# Reading the interface between a minibinder and a phosphoesterase

The surface this binder covers, on a phosphoesterase from the Terrabacteria group, is mostly loops, with exposed tyrosines, neighbouring arginines and a nonpolar patch running into a helix.

Target sequence: MRVGIVSDTHLYGKRTGLPGALIEGLQGVELILHAGDWISVEIVEAMEKIAPVESVAGNNDGLDIIERFGRQKMLELAGYRIGLIHGDGYRGTTEQRAFQAFSQDKPDAVIFGHSHIPYMEKREGILLFNPGSPTDKRRQPRYSFGIMELGSTMEAWHVYFDSKE

The starting design is a helical minibinder of 81 residues: QLLEMYRYFLTLSPAGQAQFRANLADDFRDSMKTSSYVVKKFGDKIAAGEATEFDKLQFERLKRKKIDAIMLGFLVYIVNQ

This is the structural model for those sequences.
Amino acid sequence: MRVGIVSDTHLYGKRTGLPGALIEGLQGVELILHAGDWISVEIVEAMEKIAPVESVAGNNDGLDIIERFGRQKMLELAGYRIGLIHGDGYRGTTEQRAFQAFSQDKPDAVIFGHSHIPYMEKREGILLFNPGSPTDKRRQPRYSFGIMELGSTMEAWHVYFDSKE
Amino acid sequence: QLLEMYRYFLTLSPAGQAQFRANLADDFRDSMKTSSYVVKKFGDKIAAGEATEFDKLQFERLKRKKIDAIMLGFLVYIVNQ
Repeated sequence: MRVGIVSDTHLYGKRTGLPGALIEGLQGVELILHAGDWISVEIVEAMEKIAPVESVAGNNDGLDIIERFGRQKMLELAGYRIGLIHGDGYRGTTEQRAFQAFSQDKPDAVIFGHSHIPYMEKREGILLFNPGSPTDKRRQPRYSFGIMELGSTMEAWHVYFDSKE
Repeated sequence: QLLEMYRYFLTLSPAGQAQFRANLADDFRDSMKTSSYVVKKFGDKIAAGEATEFDKLQFERLKRKKIDAIMLGFLVYIVNQ
């Protein structure tokens, strides 16, 4: 099962500004996981044209997105348990907050966002994965999203690109 | 919550404080962008007489979030003294 991992699209309004590299890189995925900060529902609809979407709301998302997706969830995908949370807060680091939200559940992975920093590290048997942002890289050198392959093993990696056009 | 955030900021190393300032500035900018977008979107619906009860509830929540964004801007100013 090939899964697209996206977060922090931060796009406003009716017209999508989804980068060509993102659209192309998500071709053939069976599911998209989005870790929040969409901002508009129109961007959810655009992403749904590529593949089914599972998501959580981020700290900048409105009631429409919060009511649709919630703020935190556990998914079972191809026999793996995957936590999904945005990771917002002010104490500690984003990855610490994401880890602590699921540490008792002991999933195979936790997908999170918020920092716009691509991140992948294993902690206490749990893969912590942040795809970065495909549209708002801030101080990162490149835009990014993630791919996760769920088979006999669970593998994840970042895809980097230089143009949000 | 602003006082709690400021007290936490004071406990950080100089490197931690620099990171907190950068994160806070990002959060403030995002909050202002989101507030502007939602004020425009729902304000137009309200003015046109097309706002649902859900739209009105979202707008009231946003007014509170705009106050929080302004207070976040005040914290940005204080931590950069």

All structures and binding effects described here are computed, and none is measured. Each mutant carries changes to the binder and is built on the running best, initially the starting design.

## M to K at position 5 and D to S at position 30

Binder M5 rests on target Y90, while binder D30 touches target H10 and pairs with R138, close to the like-charged D136. Where does this mutant land relative to the running best?

It is predicted to land on par, so the starting design stays. K5 still meets target Y90, and S30 hydrogen bonds to target R138. Relief from repulsion may offset the lost salt bridge.

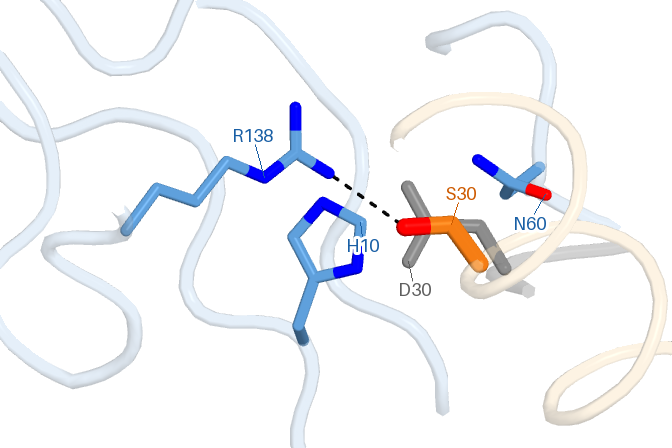
D to S at position 30, with the old side chain gray, the new one orange, and target H10, N60 and R138 blue. The close-ups each come from a single predicted structure, whose polar contacts are dashed; the discussion ignores those that don't recur across predictions.

## A to E at position 22 and T to A at position 34

Binder A22 only grazes target R139, and binder T34 hydrogen bonds to target Y12 and N60. Could these changes cost the binder some grip?

No, the predicted grip tightens, and both are carried forward. E22 forms a salt bridge with target R139, while A34 nestles against target I39 and N60. Charge pairing or the smaller side chain's fit could explain the gain, but this mutant cannot separate them.

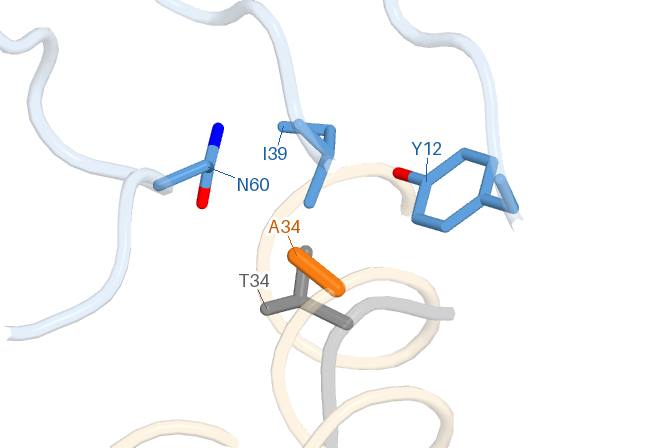
T to A at position 34, beside target Y12, I39 and N60.

## E to Q at position 22 and K to R at position 65

Binder E22 pairs with target R139, and binder K65 hydrogen bonds to the target backbone at N59 and D61. Are these changes likely to make the binder stickier?

No, predicted binding is about the same, and neither is kept. Q22 hydrogen bonds to target R139, and R65 adds a bond to the backbone of target N60. Both replacements seem able to do similar polar work.

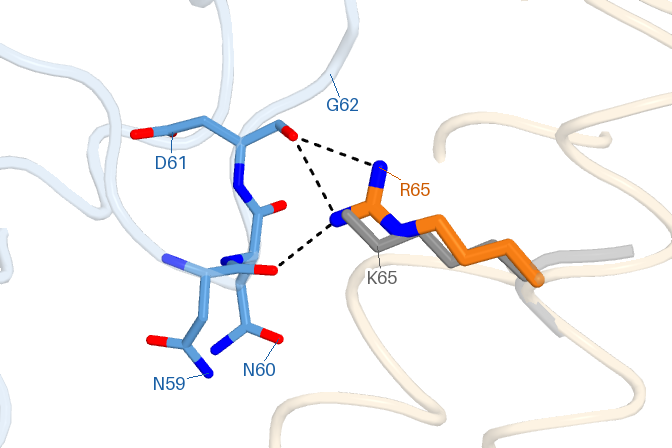
K to R at position 65, beside target N59, N60, D61 and G62.

## Y to H at position 8 and R to E at position 61

Binder Y8 lies against target Y90 and R91 and bonds to the G92 backbone. Binder R61 scarcely reaches target L63 and I66. Are these changes likely to reinforce the interaction?

No, it is predicted to stay much as it is, and the running best stands. H8 keeps the packing and hydrogen bonds to target R91 instead, while E61 meets target L63. Histidine's polar ring plausibly stands in for tyrosine's.

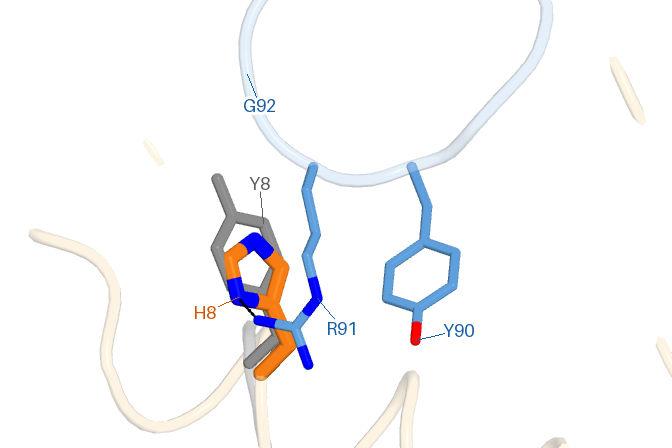
Y to H at position 8, beside target Y90, R91 and G92.

## K to M at position 33

Binder K33 leans on target Y12. How would you describe the impact of methionine here?

Negligible, by prediction, so lysine stays. M33 leans on the same ring, suggesting that this contact uses the side chain's nonpolar length more than its charge.

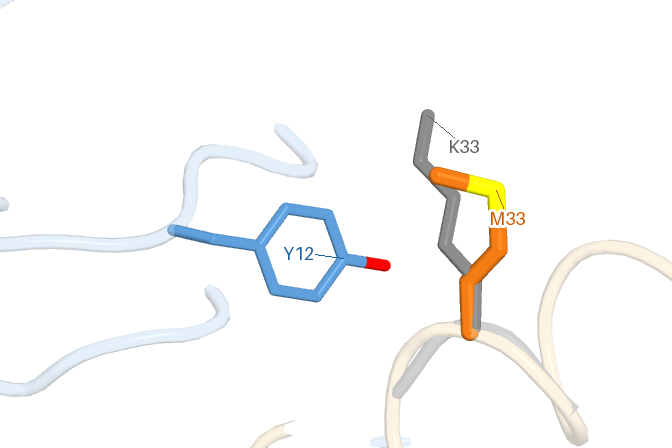
K to M at position 33, beside target Y12.

## M to Q at position 5

Binder M5, in the first helix, sits against target Y90. Where does the glutamine mutant land relative to the running best?

It draws level in predicted binding and is not adopted. Q5 still covers target Y90, probably helped by its similar length. Binder F20 loses contact with target Y90, and binder A34 with target I39, at no evident cost.

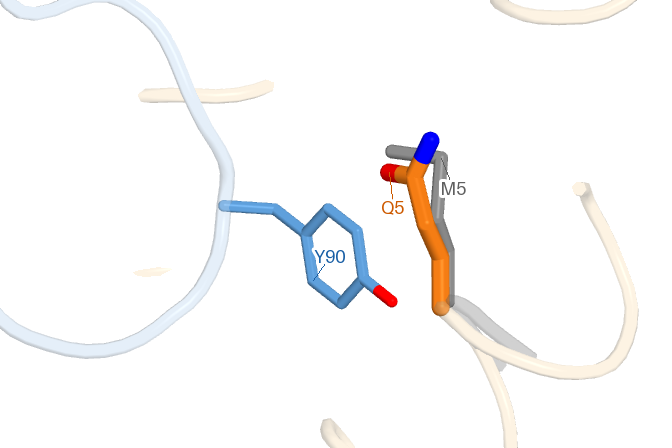
M to Q at position 5, beside target Y90.

## Y to W at position 8 and D to E at position 26

Binder Y8 engages the target loop from Y90 to G92, and binder D26 forms salt bridges with target R138 and R139. Could enlarging both cost some grip?

Yes, the modelled grip loosens, and both changes are dropped. W8 bonds to the target backbone at Y90 instead of G92, and E26 pairs only with target R138. Binder F20 and A34 also lose contacts. The longer acid may fit the arginine pair less well, though tryptophan could share the blame.

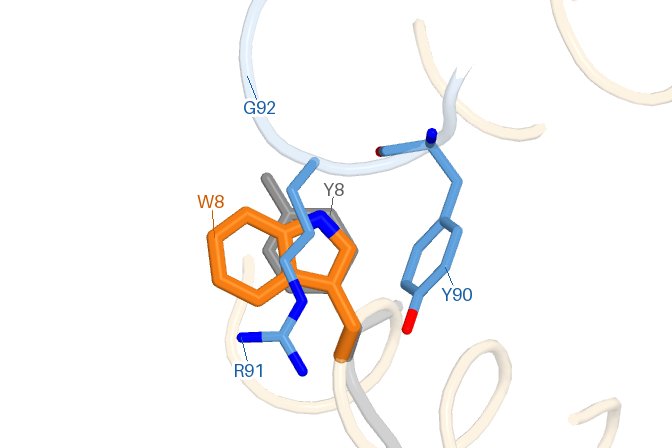
Y to W at position 8, beside target Y90, R91 and G92.

## E to D at position 22 and S to H at position 31

Binder E22 pairs with target R139, while binder S31 has only light contact with target N60. Is this mutant likely to be stickier?

No, it is predicted to be less sticky and is set aside. The shorter D22 hardly reaches target R139, and H31 only skims target N60. Binder A34 leaves target I39, and binder R61 approaches the like-charged target R71. These shifts may reflect trouble accommodating histidine, although its effect is not isolated.

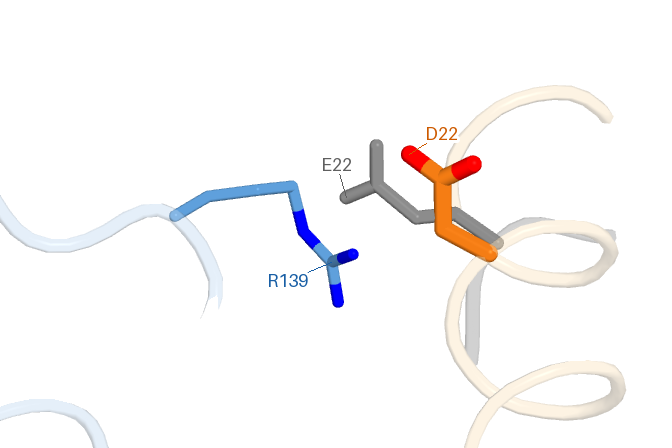
E to D at position 22, beside target R139.

## D to F at position 26 and Y to Q at position 37

Binder D26 bridges target R138 and R139. Binder Y37 covers target Y12, G13 and S40 and bonds to the G13 backbone. Is the interaction likely to be reinforced by these changes?

No, it is expected to be undermined, so neither is kept. F26 touches target R138 but cannot form salt bridges, and Q37 retains only target Y12. Lost charge pairing and lost aromatic surface probably outweigh a new bond from binder Q58 to target D64.

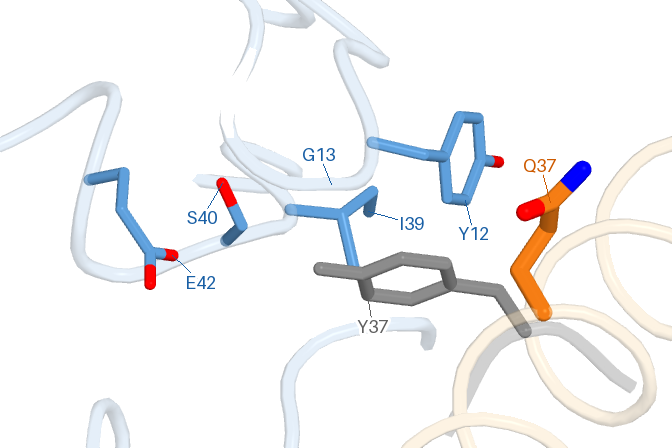
Y to Q at position 37, beside target Y12, G13, I39, S40 and E42.

## R to Y at position 61

Binder R61, in the third helix, just brushes target L63 and I66. What impact would you expect from tyrosine?

A positive one, the prediction says, and this becomes the running best. Y61 settles onto target G62, L63 and I66, while binder Q58 gains packing and a hydrogen bond with target D64. A ring probably suits this nonpolar patch better than arginine or the glutamate tried earlier.

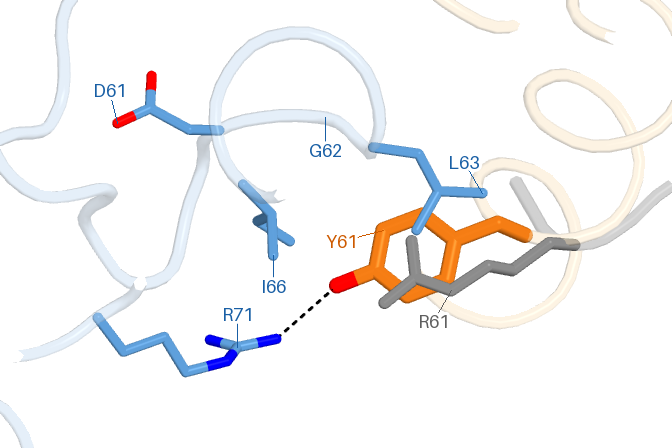
R to Y at position 61, beside target D61, G62, L63, I66 and R71.

## L to F at position 62

Binder L62 makes marginal contact with target G62. Where does the phenylalanine mutant land against the running best?

Its computed binding is on par, so it is not adopted. F62 lies against target D61 and G62, but binder Q58 shifts some contact from target D64 to G62, and binder A34 leaves target I39. The gains and losses may cancel.

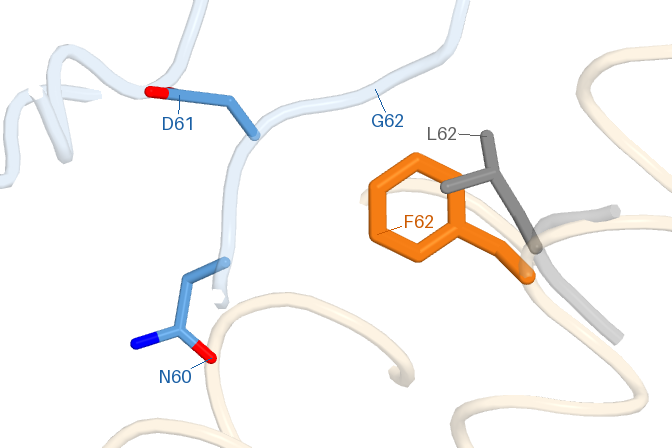
L to F at position 62, beside target N60, D61 and G62.

## V to N at position 38 and L to F at position 62

Binder V38 grazes target I39, as binder L62 does target G62. Could changing them together cost the binder some grip?

No, the computed grip tightens, and both changes join the running best. F62 rests on target G62, while N38 still hardly meets target I39. Since F62 alone makes little difference, N38 appears to matter, at least in its company. The contacts do not explain why.

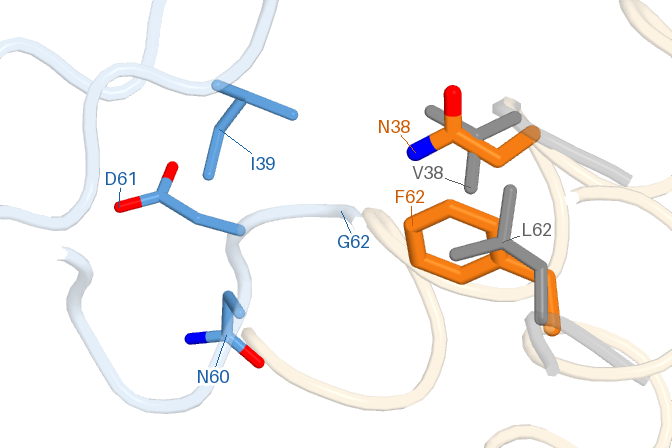
V to N at position 38 and L to F at position 62, beside target I39, N60, D61 and G62.

## E to Y at position 22 and Y to F at position 61

Binder E22 pairs with target R139, and binder Y61 now rests on target L63 alone. Are these changes likely to make the binder stickier?

No, predicted stickiness is about unchanged, and the running best holds. Y22 lies along target R139 without a salt bridge, and F61 covers target G62, L63 and I66. The ring at binder position 61 seems to count for more than its hydroxyl.

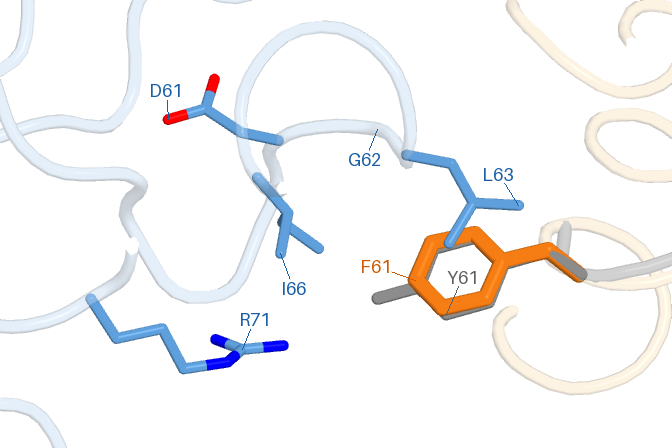
Y to F at position 61, beside target D61, G62, L63, I66 and R71.

## E to D at position 22 and K to M at position 65

Binder E22 holds its salt bridge to target R139, and binder K65 bonds to the backbone of target N59. Would these changes reinforce the interaction?

No, the modelled interaction is about as strong as before, and neither is retained. Both polar links disappear, but M65 meets target N60, and binder Y61 gains contact with target I66 and a hydrogen bond to R71, perhaps compensating. Tolerance of D22 here points toward H31 in the earlier decline, though the backgrounds differ.

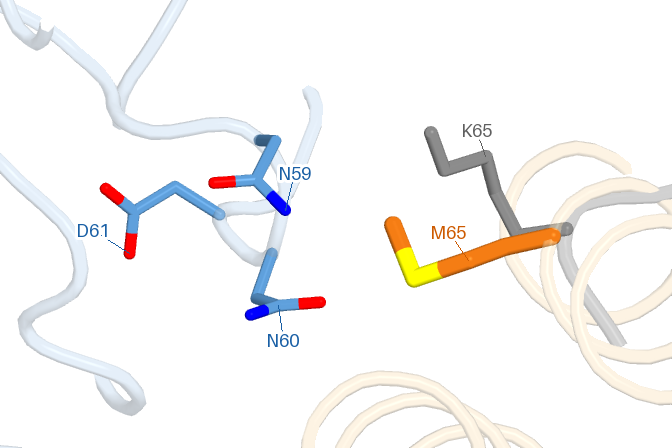
K to M at position 65, beside target N59, N60 and D61.

## Y to S at position 8 and Y to N at position 37

Binder Y8 spans target Y90 to G92, while binder Y37 touches target Y12 and bonds to the G13 backbone. How would you describe the impact of replacing both?

Negative, by prediction, so the tyrosines stay. S8 has no lasting target contact, and N37 keeps target Y12 but loses the backbone bond. Binder E4 gains a salt bridge with target R91, apparently too little to make up for the missing rings.

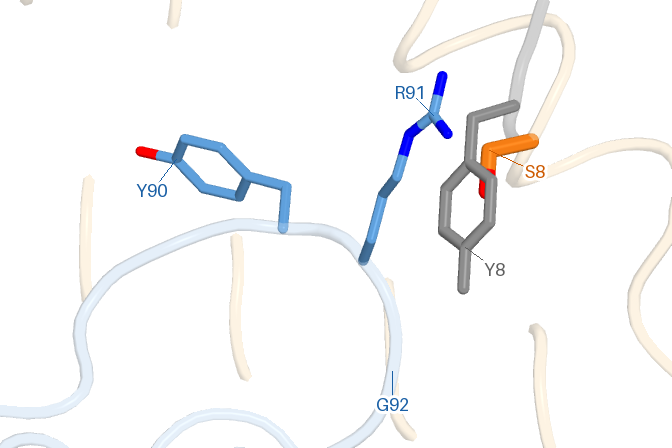
Y to S at position 8, beside target Y90, R91 and G92.

## D to N at position 30

Binder D30 touches target H10 and sits near both the attracting R138 and the repelling D136. Where does the asparagine mutant land relative to the running best?

It is predicted to be level, so aspartate stays. N30 keeps target H10 and hydrogen bonds to R138. As with serine, removing the charge probably gives up attraction and repulsion in similar measure.

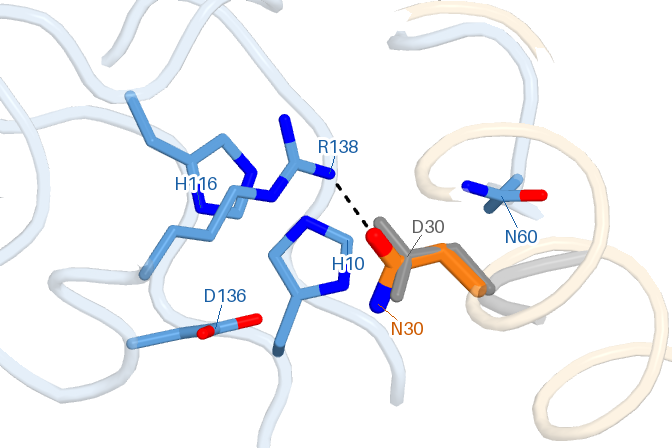
D to N at position 30, beside target H10, N60, H116, D136 and R138.

## What this target wants from a binder

The overall best carries E22, A34, N38, Y61 and F62. It is predicted to bind far better than the start, and its interface is modelled with confidence.

Its sequence is: QLLEMYRYFLTLSPAGQAQFRENLADDFRDSMKASSYNVKKFGDKIAAGEATEFDKLQFEYFKRKKIDAIMLGFLVYIVNQ

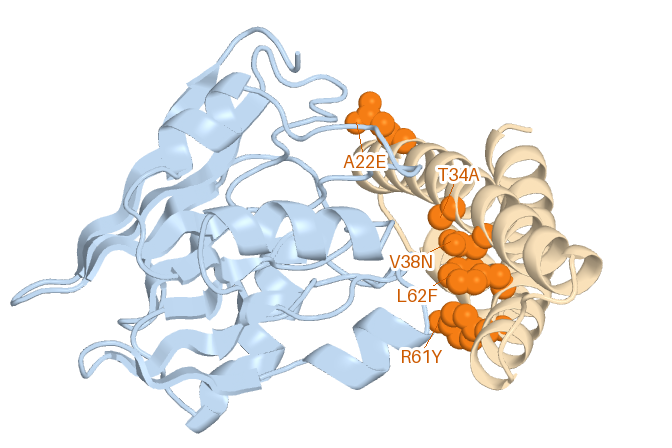
The final complex, with the target pale blue, the binder pale orange, and side chains that differ from the start as orange spheres.

The predictions favor aromatic binder residues at position 8, against target Y90 and R91, at 37, against target Y12 and G13, and at 61, against target L63. Only the last is supported by a single change. They also favor aspartate at binder position 26, reaching both target R138 and R139. A small alanine at 34 does well alongside E22, as does N38 alongside F62. Binder F54 and Q58 hold the target helix around L63 and D64, but are never varied.

Binder positions 5, 22, 30, 33 and 65 look more permissive, accepting replacements that mostly preserve nearby packing or hydrogen bonds. The predictions discourage small polar residues in place of the tyrosines at 8 and 37, tryptophan at 8, glutamate or phenylalanine at 26, and histidine at 31. Each of those warnings comes from paired changes, so the cost of any one alone remains uncertain.